# Side-chain requirements for a minibinder against LpoB

The site on the peptidoglycan-synthase activator LpoB from Aeromonadales poses a mixed chemical problem. Leucine, isoleucine and proline side chains lie among charged residues, asparagines and exposed backbone, so a binder must cover nonpolar surface without leaving the neighboring polar groups unpaired. All structures and binding outcomes here are computational predictions, not measurements.

Target sequence: MRKLTFIILAAIVSLAGCSTYRGSNGVTVSNGSTFAVMPFVNQSNTPLAAENVGTIICSELSAKNINYVAYESADEPKDLKSILDDSYTTRKANDWLKTVSHNYVISGSVDEWNYKAGLDGEPVVSVTIRIKDINGNVVYEKTGSRSGFGRESLNGAGQKVVENILSDINYSR

Starting minibinder, 73 residues: NHAADAFQEALEQFDEDSEEARIAKNALRALIFHLKMTDDPGYRKLIIKRATLLINFLRRFREEKERRRRHHN

This is the structural model for those sequences.
């Protein structure tokens, strides 16, 4: 009975997924700092993955009581390039960045956002988050990757990665 | 999946005899595929928003081509 219970508990832990992180080990920012959140670059094969991750990032910043402003398209895009082109969106976001008060800039990429072939429902996500100060210096950069188990959603896996990375933000006095 | 079926039906109303129309329809096909495959409400909303923008682009693009034909005549 007790040995079977330990075997079942070990199996459950083994099925929890695997997360790895590489990069900076924390960042300290001035108390009361405001972050400008840039559109992320989609380097995955899943459409809108970067926009989806941007939503997760803003939700996690709110949950941590971190002040932020995020780029939002001012008008509904009408031409094909504006609808589809990440570099066009990035250029417009760079212009927007000049118009908002901020102390730090959050940017990055979605490097993987899909289910692994051959194992139905196993999410694989990889997100790189970069923080620059107002002078353009990179003060933090980390890549988080997660390979979850079959019951975990892509957004669930992504949220765990983003939450872990953003927990590296510390305020000073 | 009523939204995906509606977008598929709308997609089929546009020809592909220009590069812009072909690019827009291919992007729309990819969005419809992912709309059928996801249960996440947030991601579904993002897909529906962009798919709607592409349908509206295709509609305007077709209207502009028709206006140019009439003006030429």
């Amino acid at each position: 009975m007790r040995k079977l219970t330990f075997i079942i508990l070990a199996a459950i832990v083994s099925l929890a997924g695997c997360s790895t992180y590489r990069g900076s080990n924390g960042v300290t920012v001035s108390n009361g700092s405001t972050f400008a959140v840039m559109p992320f670059v989609n380097q995955s094969n899943t459409p809108l993955a970067a926009e989806n991750v941007g939503t997760i990032i803003c939700s996690e910043l709110s949950a941590k009581n971190i002040n932020y402003v995020a780029y939002e398209s001012a008008d509904e895009p009408k031409d094909l390039k504006s609808i589809l082109d990440d570099s066009y969106t990035t250029r417009k976001a760079n212009d927007w960045l000049k118009t908002v008060s901020h102390n730090y800039v959050i940017s990055g990429s979605v490097d993987e956002w899909n289910y692994k072939a051959g194992l139905d429902g196993e999410p694989v996500v990889s997100v790189t988050i970069r923080i620059k100060d107002i002078n353009g210096n990179v003060v933090y950069e980390k890549t988080g990757s997660r390979s979850g188990f079959g019951r975990e959603s892509l957004n669930g896996a992504g949220q765990k990665v983003v939450e872990n990375i953003l927990s590296d933000i510390n305020y000073s006095r | 999946n009523h939204a995906a079926d509606a977008f598929q039906e709308a997609l089929e109303q546009f020809d592909e005899d220009s590069e812009e129309a072909r690019i827009a329809k291919n992007a729309l096909r990819a969005l419809i595929f992912h709309l059928k495959m996801t249960d996440d409400p947030g991601y579904r909303k993002l897909i529906i928003k962009r798919a709607t923008l592409l349908i509206n682009f295709l509609r305007r693009f077709r209207e502009e081509k028709e206006r140019r034909r009439r003006h030429h005549n």

Binder helices 2 and 3 span two target patches, one around P47 and L48 and the other around L80, I83 and L84. The loop between these helices reaches target N155. Each design mutates the working design, meaning the best sequence so far, and is compared with it.

## The binding faces of helices 2 and 3

The first design changes F to K at position 57 and is predicted to bind much more weakly. On helix 3, binder F57 lies against target D79 and L80. Lysine touches target L80 and I83 and hydrogen-bonds to the K78 backbone, while binder Y43 loses its hydrogen bond to target P47. The new polar contact appears to be a poor substitute for the aromatic ring.

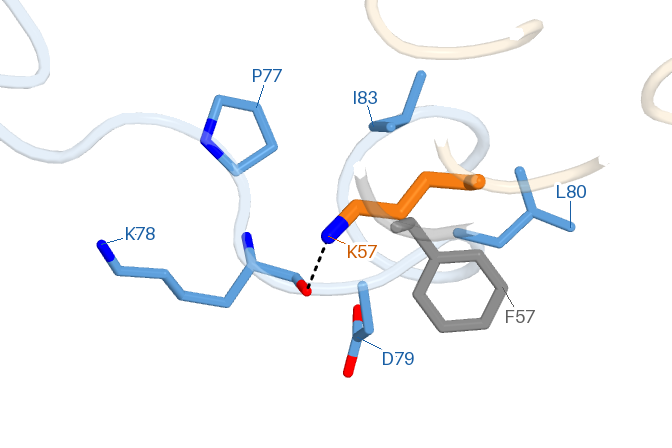
F to K at position 57 near target K78, D79, L80 and I83, with the old side chain gray, the new one orange and target residues blue. Each close-up shows one of several predicted models, with close polar atoms joined by dashes; a bond that most other predictions lack is treated as absent in the text.

Changing A to M at position 24 and H to Y at position 34 is expected to hurt greatly. On helix 2, A24 only grazes target L80, and H34 rests on target T46 and P47. Both replacements are larger and may crowd the interface, but the variant has no reliable placement on the target, and neither mutation is tested alone.

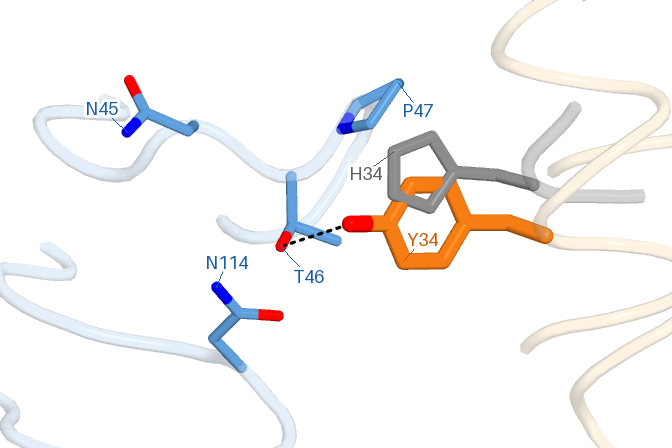
H to Y at position 34 beside target N45, T46 and P47.

For R to K at position 50, the predicted effect is positive. The helix 3 arginine contacts target L48 and I83, forms a salt bridge with E51 and hydrogen-bonds to the I83 backbone. Lysine keeps only the L48 contact and the hydrogen bond, so the contacts do not explain the gain. K50 enters the working design.

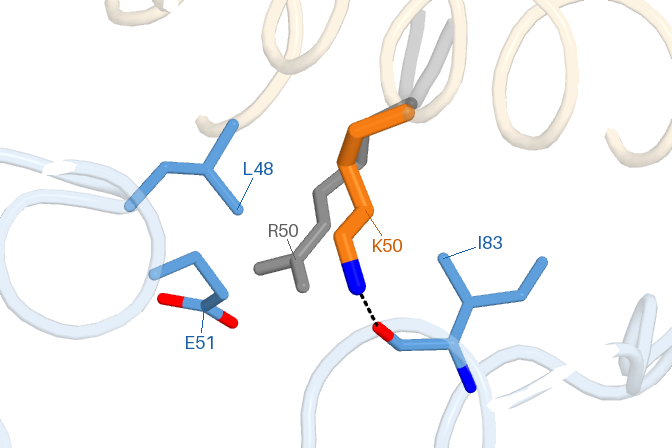
R to K at position 50 among target L48, E51 and I83.

A design combining Y to H at position 43 with K to E at position 50 is computed to be highly unfavorable. Binder Y43 had hydrogen-bonded to the target P47 backbone and touched L48 and N52; the variant's contacts are uncertain. Histidine may fall short of that backbone, and glutamate cannot donate lysine's hydrogen bond and may repel target E51.

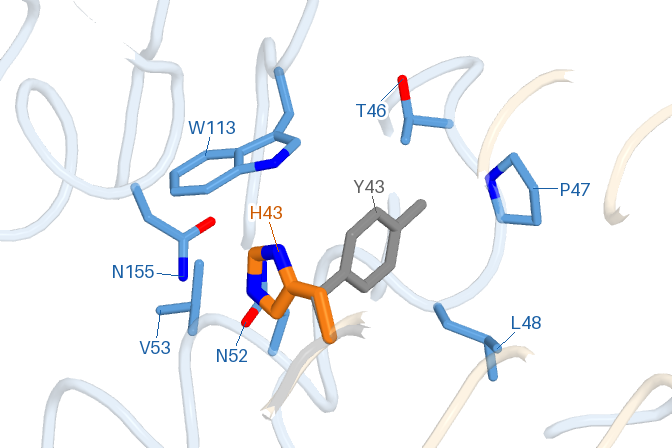
Y to H at position 43, overlaid on the earlier pose, near target P47, L48 and N52.

Mutating L to Y at position 46 leaves predicted binding about the same. Tyrosine keeps this helix 3 position's contacts with target E51 and N52 and adds hydrogen bonds to the L48 and N52 backbone. Binder D40 loses target N155, however, so gains and losses may cancel. The working design keeps leucine.

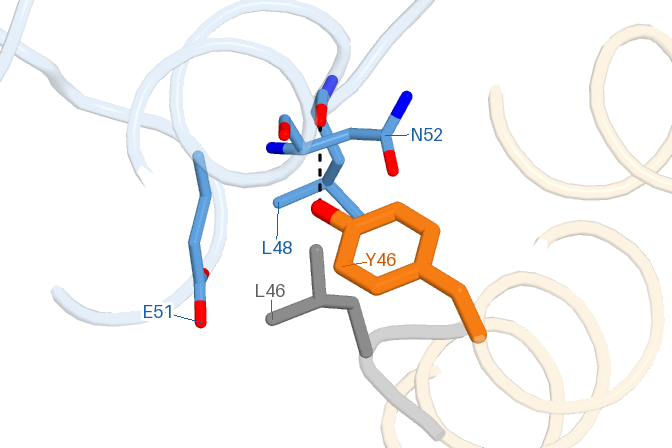
L to Y at position 46 with target L48, E51 and N52.

With L to P at position 53, the predicted effect is strongly negative. Leucine touches target P77 and I83, and proline touches E76 and I83. This modest shift explains little. More plausibly, proline disturbs helix 3 because it lacks the amide hydrogen needed for helical hydrogen bonding.

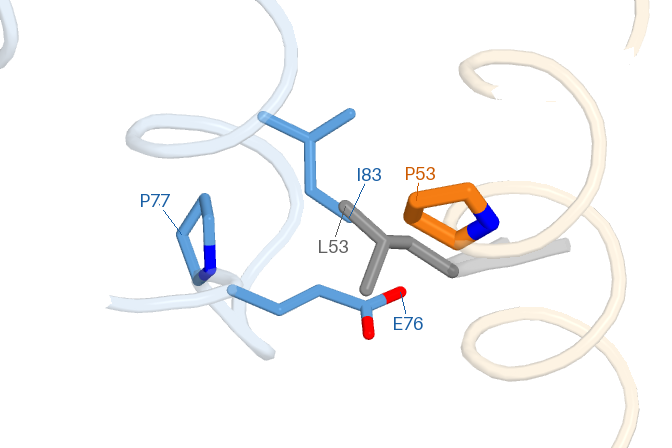
L to P at position 53 facing target E76, P77 and I83.

## The connecting loop and its flanking helices

The pair D to Y at position 40 and F to A at position 57 is expected to hurt. In the loop, tyrosine still touches target N155 but loses aspartate's hydrogen bond to it. Alanine still meets target L80, with far less nonpolar surface to offer. Either loss could be responsible, and a new salt bridge from binder K49 to target E76 evidently does not compensate.

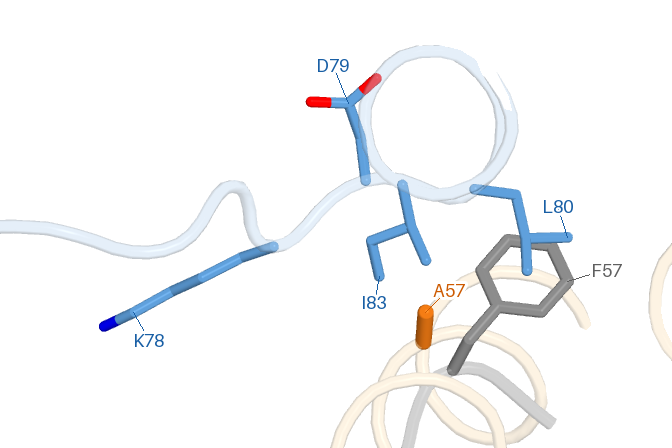
F to A at position 57 near target D79, L80 and I83.

Replacing I with Y at position 47 gives a design predicted to bind far more weakly. The helix 3 isoleucine makes only marginal contact with target L48, and no dependable complex emerges for tyrosine. The position may lack room for a ring, since a light contact does not guarantee free space.

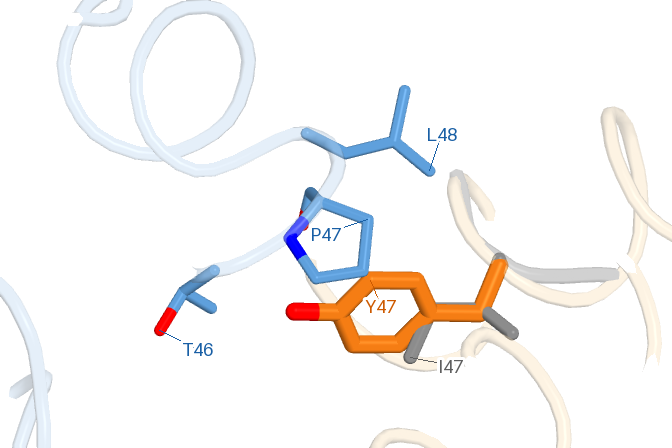
I to Y at position 47, overlaid on the earlier pose, beside target T46, P47 and L48.

Together, A to L at position 24 and R to D at position 60 are computed to be very unfavorable. Binder R60 had lain against target K78 and hydrogen-bonded to its backbone. The variant's placement is unresolved, but aspartate would bring a short, acidic side chain toward a target loop carrying E76 and D79. Leucine, like the earlier methionine, might also crowd target L80.

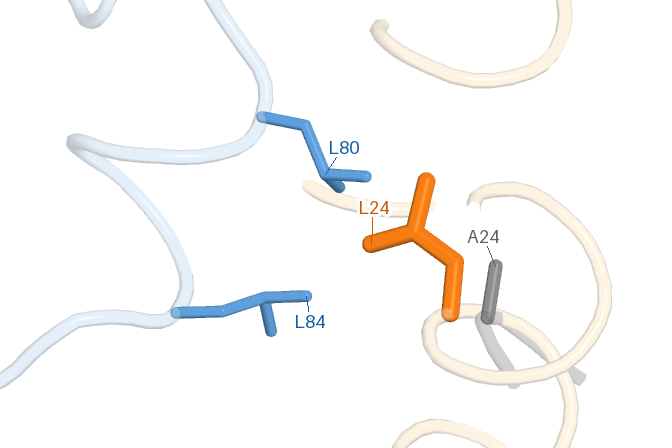
A to L at position 24 with target L80 and L84.

Much weaker binding is predicted for K to M at position 50 with F to Y at position 57. Methionine cannot supply lysine's hydrogen bond to the target I83 backbone, and tyrosine adds a hydroxyl near nonpolar target L80. Without a trustworthy bound structure, both explanations remain tentative.

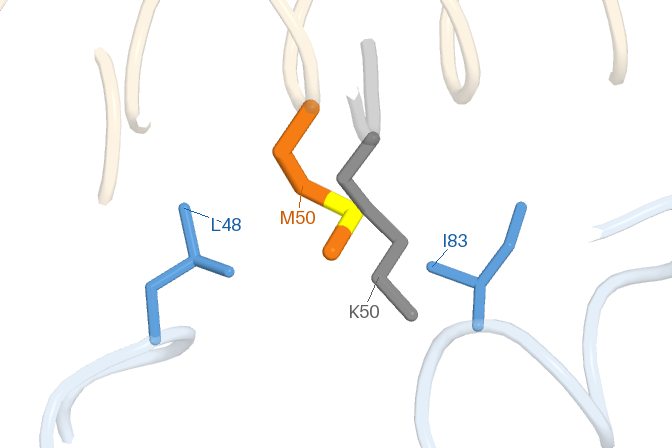
K to M at position 50 near target L48 and I83.

## Around target P47 and I83, and the interface margin

A design carrying H to P at position 2 and A to E at position 30 is predicted to bind more tightly. Position 2, in helix 1, has no persistent target contact before or after. On helix 2, A30 only brushes target P47, whereas glutamate settles against it, and binder A24 now rests on target L80. The longer side chain may cover P47 better, although the two mutations are not separated. Both join K50 in the working design.

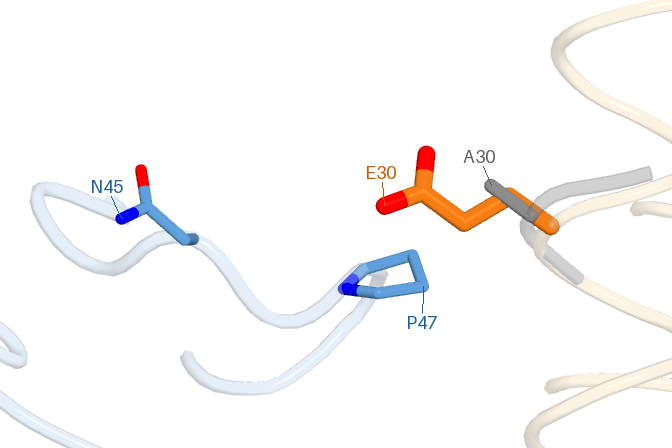
A to E at position 30 beside target N45 and P47.

The predicted effect of H to T at position 34 with D to L at position 40 is sharply negative. The new contacts cannot be assigned with confidence. Threonine may be too short to cover target T46 and P47 as histidine does, and leucine's side chain cannot replace the hydrogen bond to target N155.

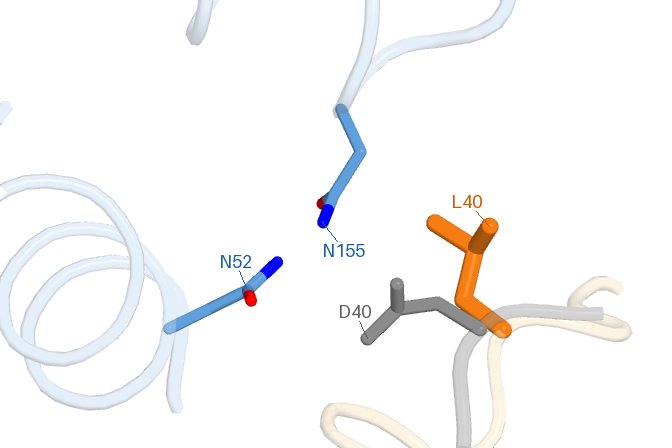
D to L at position 40 near target N52 and N155.

Introducing L to P at position 31 and L to N at position 54 is expected to hurt severely. Binder L31 had covered target P47 and L48, and binder L54 had met target I83. The variant finds no well-defined binding mode. Proline may distort helix 2, while asparagine puts a polar amide at a nonpolar contact on helix 3.

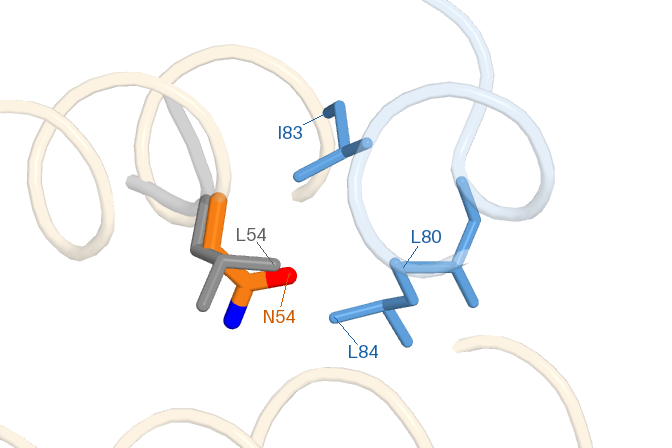
L to N at position 54, overlaid on the earlier pose, with target L80, I83 and L84.

On its own, L to Q at position 54 is computed to be strongly unfavorable. The contact with target I83 disappears, and the binder adopts a different pose in which glutamine touches target L48 and hydrogen-bonds to its backbone. This suggests that leucine's nonpolar contact helps hold the original arrangement.

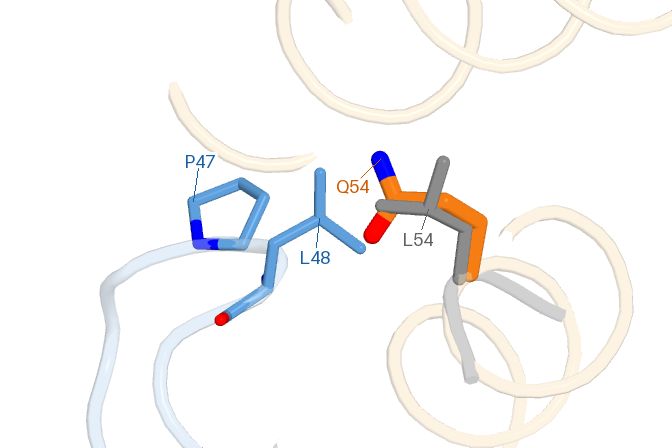
L to Q at position 54, with the old binder overlaid on the new pose, near target P47 and L48.

Changing N to R at position 26 is computed to be roughly neutral. Neither side chain at this helix 2 position engages the target consistently, which probably explains the indifference. Asparagine stays.

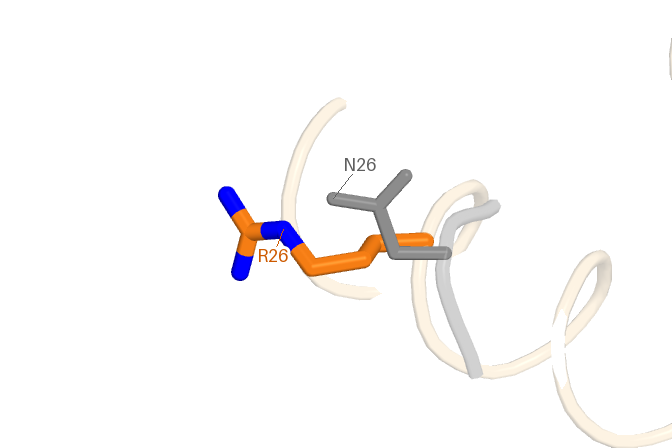
N to R at position 26, with no target residue close enough to draw.

With E to R at position 30 and K to R at position 50, predicted binding is essentially unchanged. Binder R30 trades the target P47 contact for a hydrogen bond to the N45 backbone. Binder R50 regains the salt bridge to target E51 and the packing against I83, but lacks the I83 backbone hydrogen bond. Because lysine was preferred earlier, the mutations may offset each other. Neither is carried forward.

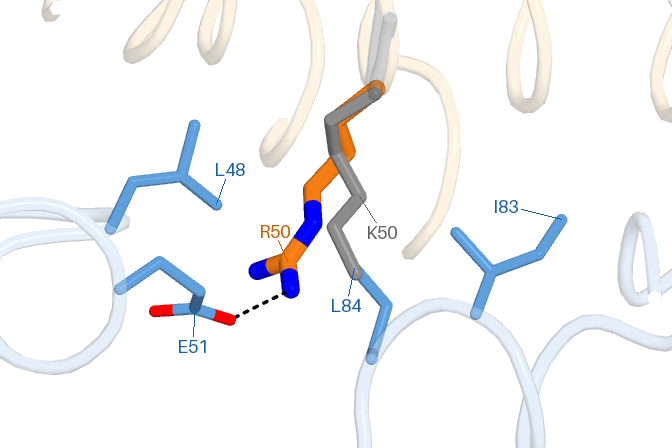
K to R at position 50 among target L48, E51, I83 and L84.

## The whole interface

The best design overall carries H to P at position 2, A to E at position 30 and R to K at position 50. It is predicted to bind more tightly than the starting design, and its interface is modelled with confidence.

Final sequence: NPAADAFQEALEQFDEDSEEARIAKNALRELIFHLKMTDDPGYRKLIIKKATLLINFLRRFREEKERRRRHHN

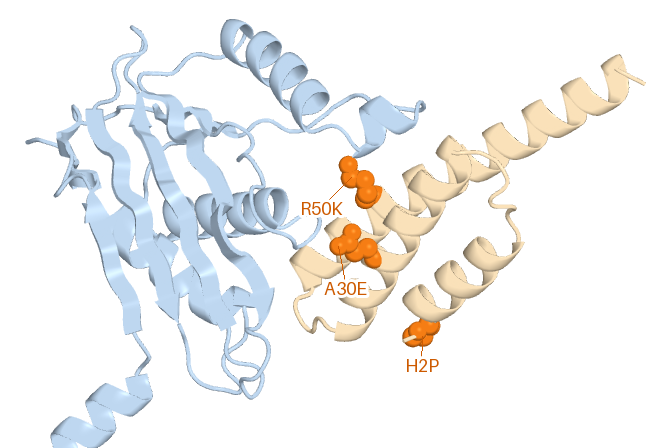
The final complex, with the target pale blue, the binder pale orange and side chains that differ from the start as orange spheres.

The predictions favor a nonpolar core, with binder L31 and I47 at the target P47 and L48 patch, and binder L53, L54 and F57 along the target stretch from P77 to I83. Single mutations support isoleucine over tyrosine at 47, leucine over proline at 53, leucine over glutamine at 54 and phenylalanine over lysine at 57.

Around this core, they favor lysine at 50 reaching the target I83 backbone. Paired mutations give less direct support for binder E30 and H34 against target P47, and for hydrogen bonds from binder D40, Y43 and R60 to target N155, P47 and K78, respectively. Arginine at 26 and tyrosine at 46 are tolerated without predicted gain. The predictions argue against proline within the binding helices, polar replacements in the core and, more tentatively, added bulk at 24 or acidic side chains at 50 and 60.